Student: The target is a Campylobacter SGNH/GDSL hydrolase family protein, possibly one domain of it: MINKNIVLLGESHFAFKNGITQGILDTGCNCFNLSLGGTPSLQNLYELVRNKKLLKNADLIITGSNTHDIAQYNSLDLFPKSYQVINWLYKELYFLKKKIICFIAPTPQKWLNENCVKYINTLHKKLAARYGFNIIDMNEKHLKSLYKLIQRDEAHDFDFIYERAWKKYSKQY

The starting design is a 64-residue minibinder: MFYKGFDLFFIDVLEKYPDITEEEFEKKVKEHIKNSKRKISPEEFEEFLEMARMLWRLFIERRR

A model of the two together, with the target as the first chain:
């Protein structure tokens, strides 16, 4: 994947110094990171619209907003609205006609509502499948062993796990 | 930048008033921000308005 243009459209998990950005750079790709801060799906939709020219020139777009969607839509009565917003984002991603990877960030935090975690993460994966997007779910069993290293108090370990996940994934593309 | 009340308000307005004009939508956004208890700088206010306009235009464009 040398000299490919990879655009990150997501939240703070994409901002880690030695994380997925470094993994992309190590494969010889260009990385354009639109992920500046904690952003739920509606914010990512705004960033998509205002950066459409960059996204239309991308070889690959990696998106992720599950963690902030969980915080945003934090009760059962809000789930219909979560569907409307997240589906709107995914439809606009689909219209770009680009290769899309939906990154499902780890959700180990105990303060997150478990019902909301399950619902929102499932919704992201279901919509990714509906629109034909690829999924990297950092909560999957084989990636969980890498994620357990995050529990070691080091932000650097967090970055390293995202880098490893990208190196594995890039072999499929 | 985004907060829970804004997202819910935004989607509610577009679902309830699918034919809302840009002018009417901006008025509702300004009223919502004004009635918010959040302290919003003039720069943040303009960013919310710009975002609201862009998302409204996208919503209208996709309906046609």
């Amino acid at each position: 994947m040398i000299n490919k243009n990879i655009v990150l459209l997501g939240e703070s998990h994409f901002a880690f110094k030695n994380g997925i950005t470094q993994g992309i750079l190590d494969t010889g790709c260009n990385c354009f990171n639109l992920s500046l801060g904690g952003t739920p799906s509606l914010q990512n939709l705004y960033e998509l619209v205002r950066n459409k020219k960059l996204l239309k020139n991308a070889d690959l777009i990696i998106t992720g907003s599950n963690t902030h969607d969980i915080a945003q839509y934090n009760s059962l009565d809000l789930f219909p609205k979560s569907y409307q917003v997240i589906n709107w984002l995914y439809k606009e991603l689909y219209f770009l006609k680009k290769k899309i990877i939906c990154f499902i960030a780890p959700t180990p935090q105990k303060w997150l509502n478990e019902n909301c975690v399950k619902y929102i993460n499932t919704l992201h994966k279901k919509l990714a499948a509906r629109y034909g997007f690829n999924i990297i779910d950092m909560n999957e069993k084989h990636l969980k062993s890498l994620y357990k290293l995050i529990q070691r108090d080091e932000a650097h370990d967090f970055d390293f796990i995202y880098e490893r996940a990208w190196k594995k994934y890039s072999k499929q593309y | 930048m985004f907060y829970k009340g804004f997202d819910l308000f935004f989607i509610d307005v577009l679902e309830k008033y699918p034919d809302i004009t840009e002018e009417e939508f901006e008025k509702k956004v300004k009223e919502h921000i004004k009635n918010s208890k959040r302290k919003i700088s003039p720069e943040e206010f303009e960013e919310f308005l710009e975002m609201a306009r862009m998302l409204w235009r996208l919503f209208i464009e996709r309906r046609r």

Where do they meet?

Tutor: On a mostly helical target surface, where Leu42, Leu45, Tyr46, Val49, Val85 and Trp88 offer nonpolar packing alongside polar Gln43, Gln72, Lys81, Gln84 and Glu92. The binder uses its opening loop and first and third helices. All structures and binding outcomes here are predictions from modeled interfaces, not measurements. Each round makes replacements in the template, the best binder so far.

Student: The first round pairs Phe2→Tyr with Asp7→Pro. Loop residue Phe2 touches target Leu42 and Gln43; Asp7, in the first helix, touches target Leu42 and hydrogen-bonds to Gln72 and Tyr73.

Tutor: The pair underperforms badly in silico, with no reliable binding pose. Either the added hydroxyl or the proline could be responsible.

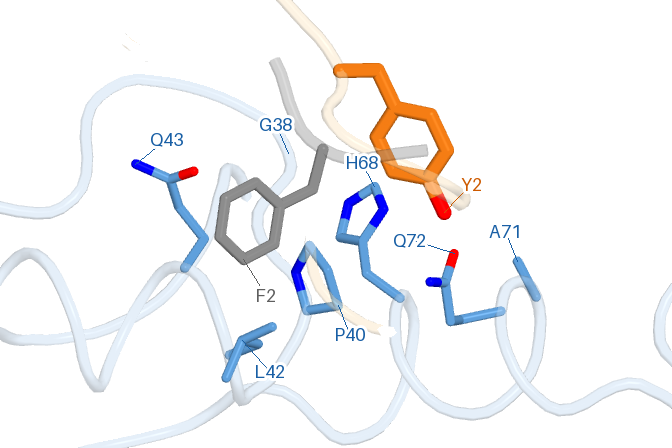
Phe2→Tyr overlaid on the template's pose near target Leu42 and Gln43, with the old side chain gray, the new orange and target residues blue. Each close-up shows one of several predicted models, with close polar atoms joined by dashes; the description keeps to bonds found in a majority of the models.

Student: What about Asp7→His with Leu55→Ile? Third-helix Leu55 rests against target Leu42 and Leu45.

Tutor: This also underperforms severely, and its placement is uncertain. Isoleucine branches nearer the backbone and may fit poorly, but histidine's effect is inseparable.

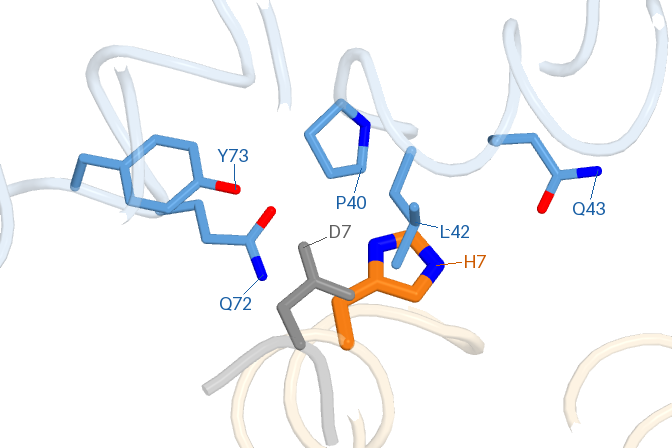
Asp7→His near target Leu42, Gln72 and Tyr73.

Student: And Glu15→Asn with Met51→Arg? Glu15 contacts target Gln84, and Met51 lies against target Tyr46.

Tutor: Together they outperform the template in silico and are carried forward. Asn15 hydrogen-bonds to target Gln84. Arg51 keeps the packing and hydrogen-bonds to target Gln43, despite approaching positively charged Arg50. Either new polar contact could help.

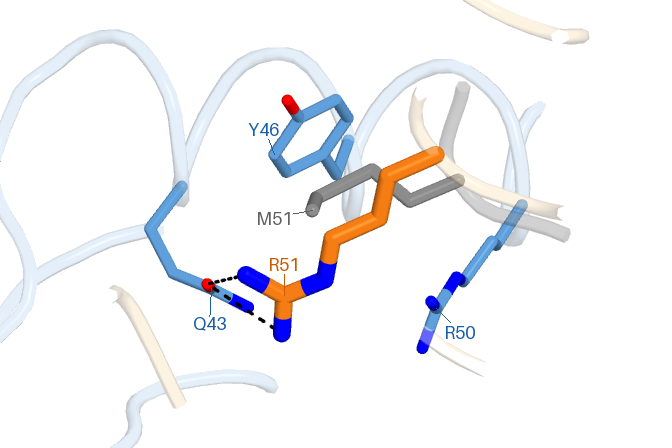
Met51→Arg beside target Gln43, Tyr46 and Arg50.

Student: Does Arg51→Ser, at that same spot, make a difference?

Tutor: It performs about equally, so Arg51 stays. Serine still touches target Tyr46, losing both the hydrogen bond and the nearby like charge. Those losses may cancel, or neither may matter much.

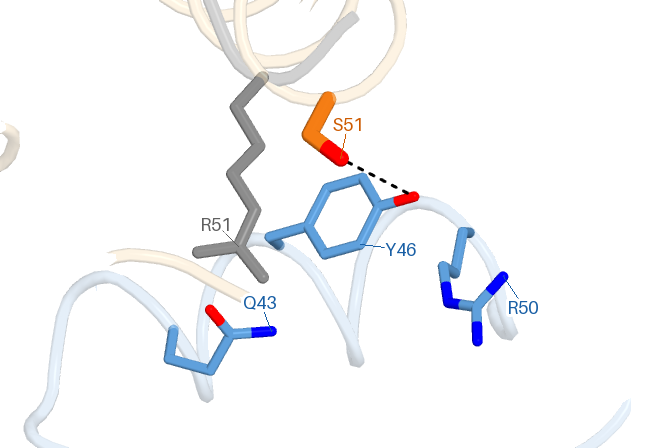
Arg51→Ser with target Gln43, Tyr46 and Arg50.

Student: Then Phe10→Gly with Arg51→Tyr? First-helix Phe10 only grazes target Tyr46.

Tutor: That underperforms by a wide margin. Tyr51 packs against target Leu42 and Tyr46, while Gly10 makes no lasting contact. Flexible glycine may weaken the helix, though tyrosine could contribute to the loss.

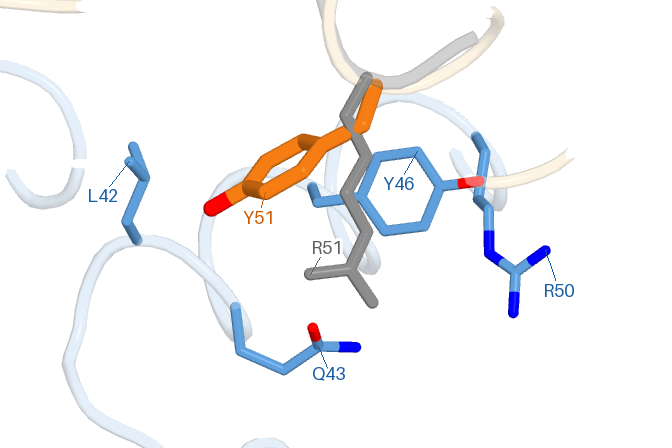
Arg51→Tyr among target Leu42, Gln43, Tyr46 and Arg50.

Student: How about Asp12→Pro with Arg51→Leu? Asp12 forms a salt bridge with target Lys81.

Tutor: The variant underperforms heavily, without a dependable pose. Proline removes the charge and lacks the backbone NH needed within a helix, making it the likelier culprit.

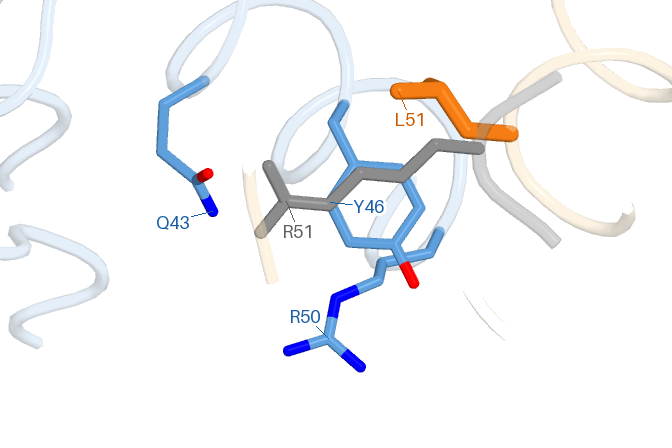
Arg51→Leu near target Gln43, Tyr46 and Arg50.

Student: Next come Leu58→Met and Arg62→Lys, in the third helix. Leu58 touches target Leu45, Trp88 and Glu92; Arg62 forms a salt bridge with that glutamate and leans on target Phe95.

Tutor: They underperform. Met58 trades target Trp88 for Val49. Lys62 keeps the salt bridge and reaches target Trp88, but leaves Phe95 and nears positive Lys91. Preserving nonpolar character and charge seems insufficient when shapes change.

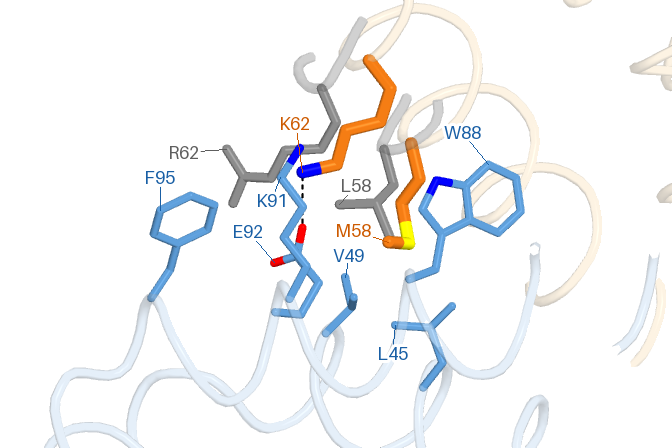
Leu58→Met and Arg62→Lys around target Trp88, Lys91, Glu92 and Phe95.

Student: What does Phe10→Trp do, given phenylalanine's faint contact with target Tyr46?

Tutor: It underperforms in silico. The larger ring finds no stable target contact, and binder Lys4 loses hydrogen bonds to target Gln72 and Asn74. The bulk may disturb the binder's own packing.

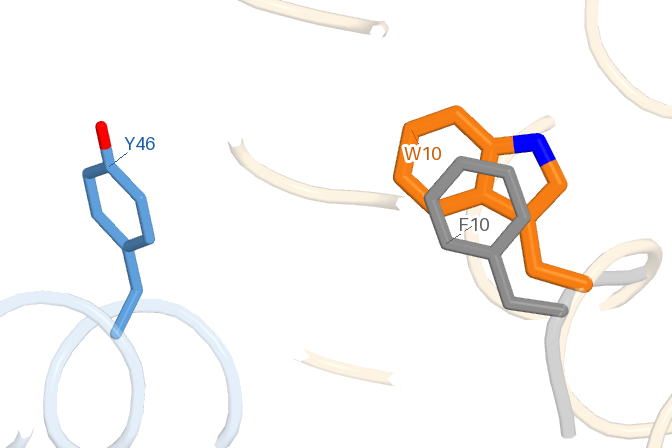
Phe10→Trp near target Tyr46.

Student: And Leu55→His with Leu58→Lys? Both leucines touch target Trp88 in this template.

Tutor: The combination underperforms drastically, and no convincing pose emerges. Polar groups facing a largely nonpolar patch probably shed water without finding adequate partners.

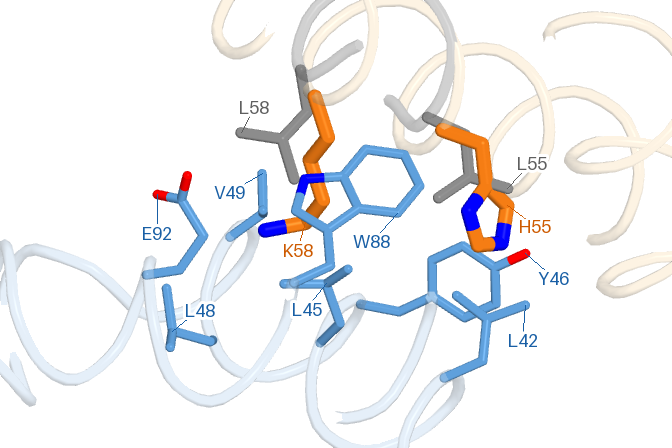
Leu55→His and Leu58→Lys overlaid on the template's pose near target Leu45 and Trp88.

Student: What about Ile11→Glu with Leu55→Phe? Ile11 sits against target Val85.

Tutor: It underperforms sharply, again without a trustworthy pose. A charge against valine and a bulky ring replacing leucine are both plausible causes.

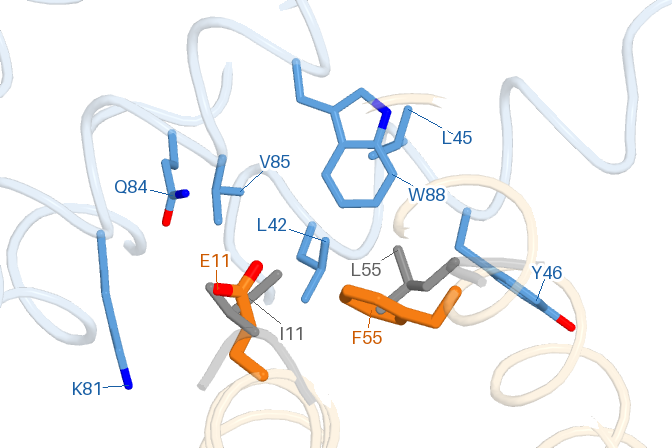
Ile11→Glu and Leu55→Phe near target Leu42, Val85 and Trp88.

Student: Now Met54→Phe. This third-helix methionine touches target Tyr46, Val49 and Arg50.

Tutor: Phenylalanine underperforms. It touches the same residues, while binder Glu47 loses its salt bridge to target Arg50. Perhaps the rigid ring crowds this spot.

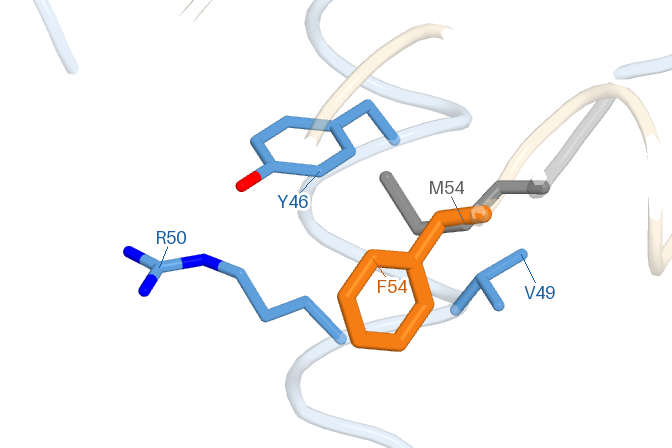
Met54→Phe against target Tyr46, Val49 and Arg50.

Student: And Asp7→Glu with Leu55→Gln? They currently contact target Leu42 and Trp88, respectively.

Tutor: This falls far below the template, with no secure placement. Losing leucine's nonpolar surface is a reasonable suspect, but the longer acid is not cleared.

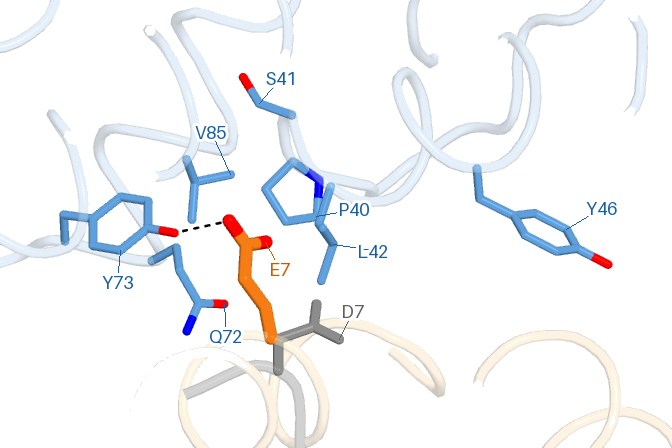
Asp7→Glu near target Leu42, Gln72 and Tyr73.

Student: What happens with Leu55→Ser alone?

Tutor: It underperforms in silico. Serine hydrogen-bonds to target Tyr46 but no longer packs against Trp88. This single replacement suggests that a hydrogen bond cannot make up for leucine's fit.

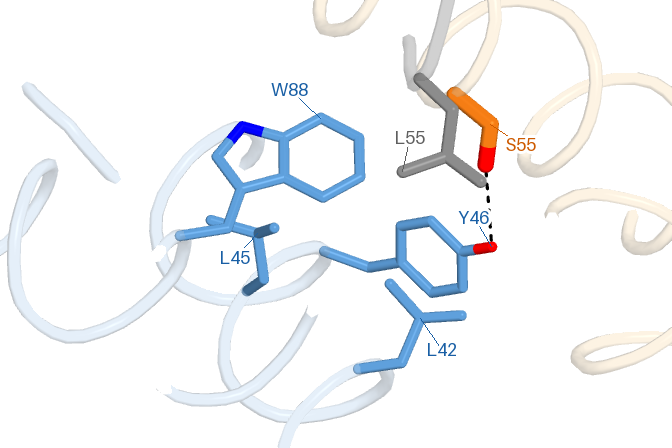
Leu55→Ser near target Tyr46 and Trp88.

Student: And Arg51→Ala with Leu55→Asp, at the positions touching target Tyr46 and Trp88?

Tutor: They underperform greatly, leaving the pose unresolved. Since position 51 tolerates little serine, the acid facing nonpolar surface is the likelier problem.

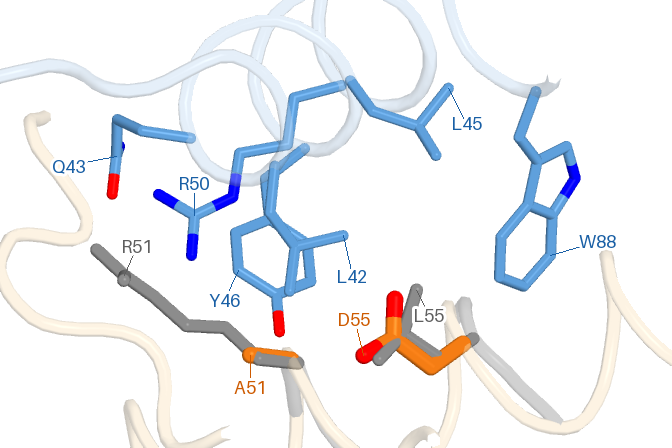
Arg51→Ala and Leu55→Asp overlaid on the template's pose near target Tyr46 and Trp88.

Student: How do Lys4→Ala and Asp7→Phe fare? Loop residue Lys4 hydrogen-bonds to target Asn74 and the Gln72 backbone; Asp7 touches target Leu42.

Tutor: The pair underperforms. Ala4 bonds to target Gln72 through its own backbone, and Phe7 spreads across target Pro40, Leu42 and Gln43. That extra packing may not repay the loss of lysine's contacts.

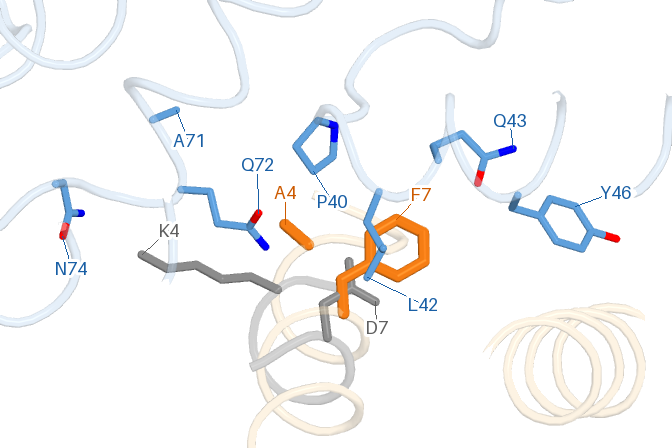
Lys4→Ala and Asp7→Phe near target Pro40, Leu42, Gln72 and Asn74.

Student: What about Phe59→Trp? This third-helix phenylalanine lies against target Trp88.

Tutor: Tryptophan outperforms it in silico and enters the template. It keeps the same partner, and binder Leu55 now reaches target Leu45. The broader ring plausibly covers the target's tryptophan more fully.

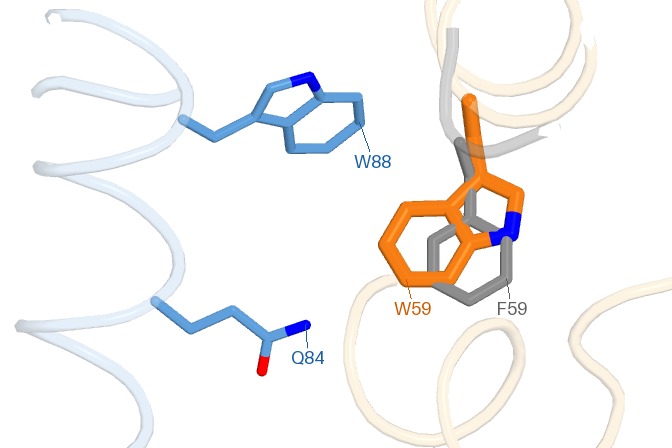
Phe59→Trp beside target Gln84 and Trp88.

Student: Then Arg51→Lys with Met54→Thr? Both touch target Tyr46, and Met54 also reaches target Val49 and Arg50.

Tutor: This outperforms the template and takes its place. Lys51 keeps target Tyr46 and restores a hydrogen bond to Gln43. Thr54 keeps target Tyr46 and Val49 but leaves Arg50. A compact residue may suit position 54, consistent with phenylalanine's result, though neither replacement earns separate credit.

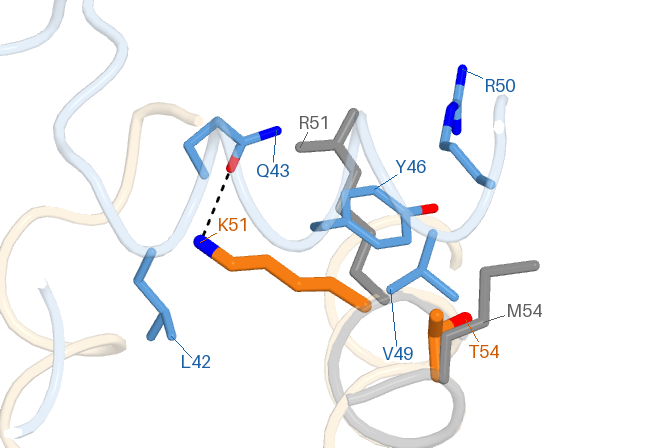
Arg51→Lys and Met54→Thr near target Gln43, Tyr46, Val49 and Arg50.

Student: And Ile11→Thr? Isoleucine now packs against target Lys81, Val85 and Trp88.

Tutor: It underperforms. Threonine merely brushes target Lys81, Gln84 and Val85. It is similarly branched, but probably too short and polar to fill the space.

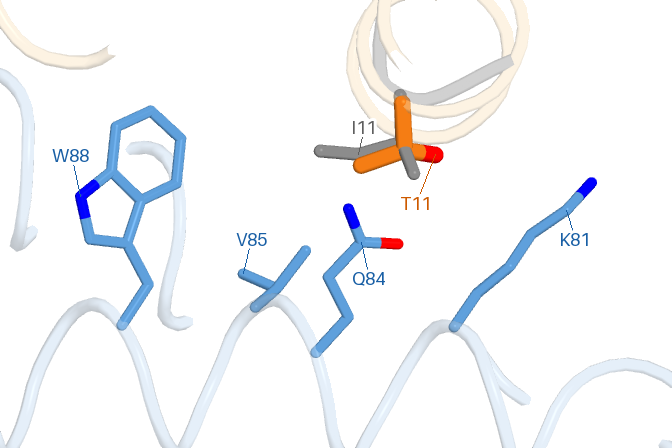
Ile11→Thr among target Lys81, Gln84, Val85 and Trp88.

Student: What of Asp7→Pro with Leu8→Ile? Asp7 touches target Leu42 and Gln72, and Leu8 touches target Tyr73 and Leu78.

Tutor: They roughly match the template, which is retained. Both keep their partners. Proline may be tolerated this near the helix's start, which casts suspicion on Phe2→Tyr in the first round, although the templates differ.

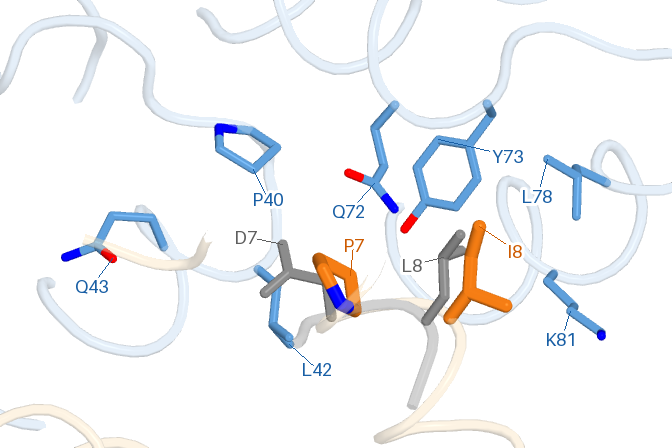
Asp7→Pro and Leu8→Ile near target Leu42, Gln72, Tyr73 and Leu78.

Student: Which design is best overall?

Tutor: The one carrying Glu15→Asn, Met51→Lys, Met54→Thr and Phe59→Trp. It far outperforms the start in silico, with a confidently predicted interface: MFYKGFDLFFIDVLNKYPDITEEEFEKKVKEHIKNSKRKISPEEFEEFLEKARTLWRLWIERRR

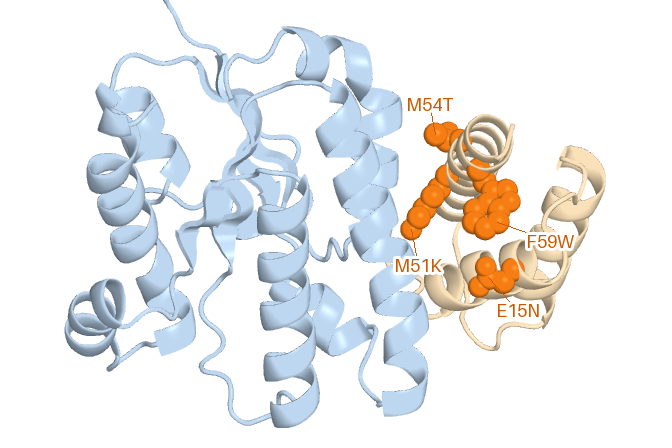
The final complex, with the target pale blue, the binder pale orange and side chains differing from the start as orange spheres.

Student: So what does this target want from a binder?

Tutor: The predictions favor a well-fitted nonpolar center: binder Ile11, Leu55, Leu58 and Trp59 against target Leu42, Leu45, Val85 and Trp88. Single replacements support isoleucine at 11, leucine at 55 and the larger ring at 59.

Around that center, the favored design pairs binder Asp12 with target Lys81, Asn15 with target Gln84, and Arg62 with target Glu92. Binder Lys51 and compact Thr54 lie along target Tyr46, though those choices are supported only jointly. Binder positions 7, 8 and 51 allow some variation.

The predictions disfavor polar residues at binder positions 11 and 55, and bulkier rings at 10 and 54. On evidence from paired replacements only, they also caution against a charge at 58, and glycine or proline well inside the first helix.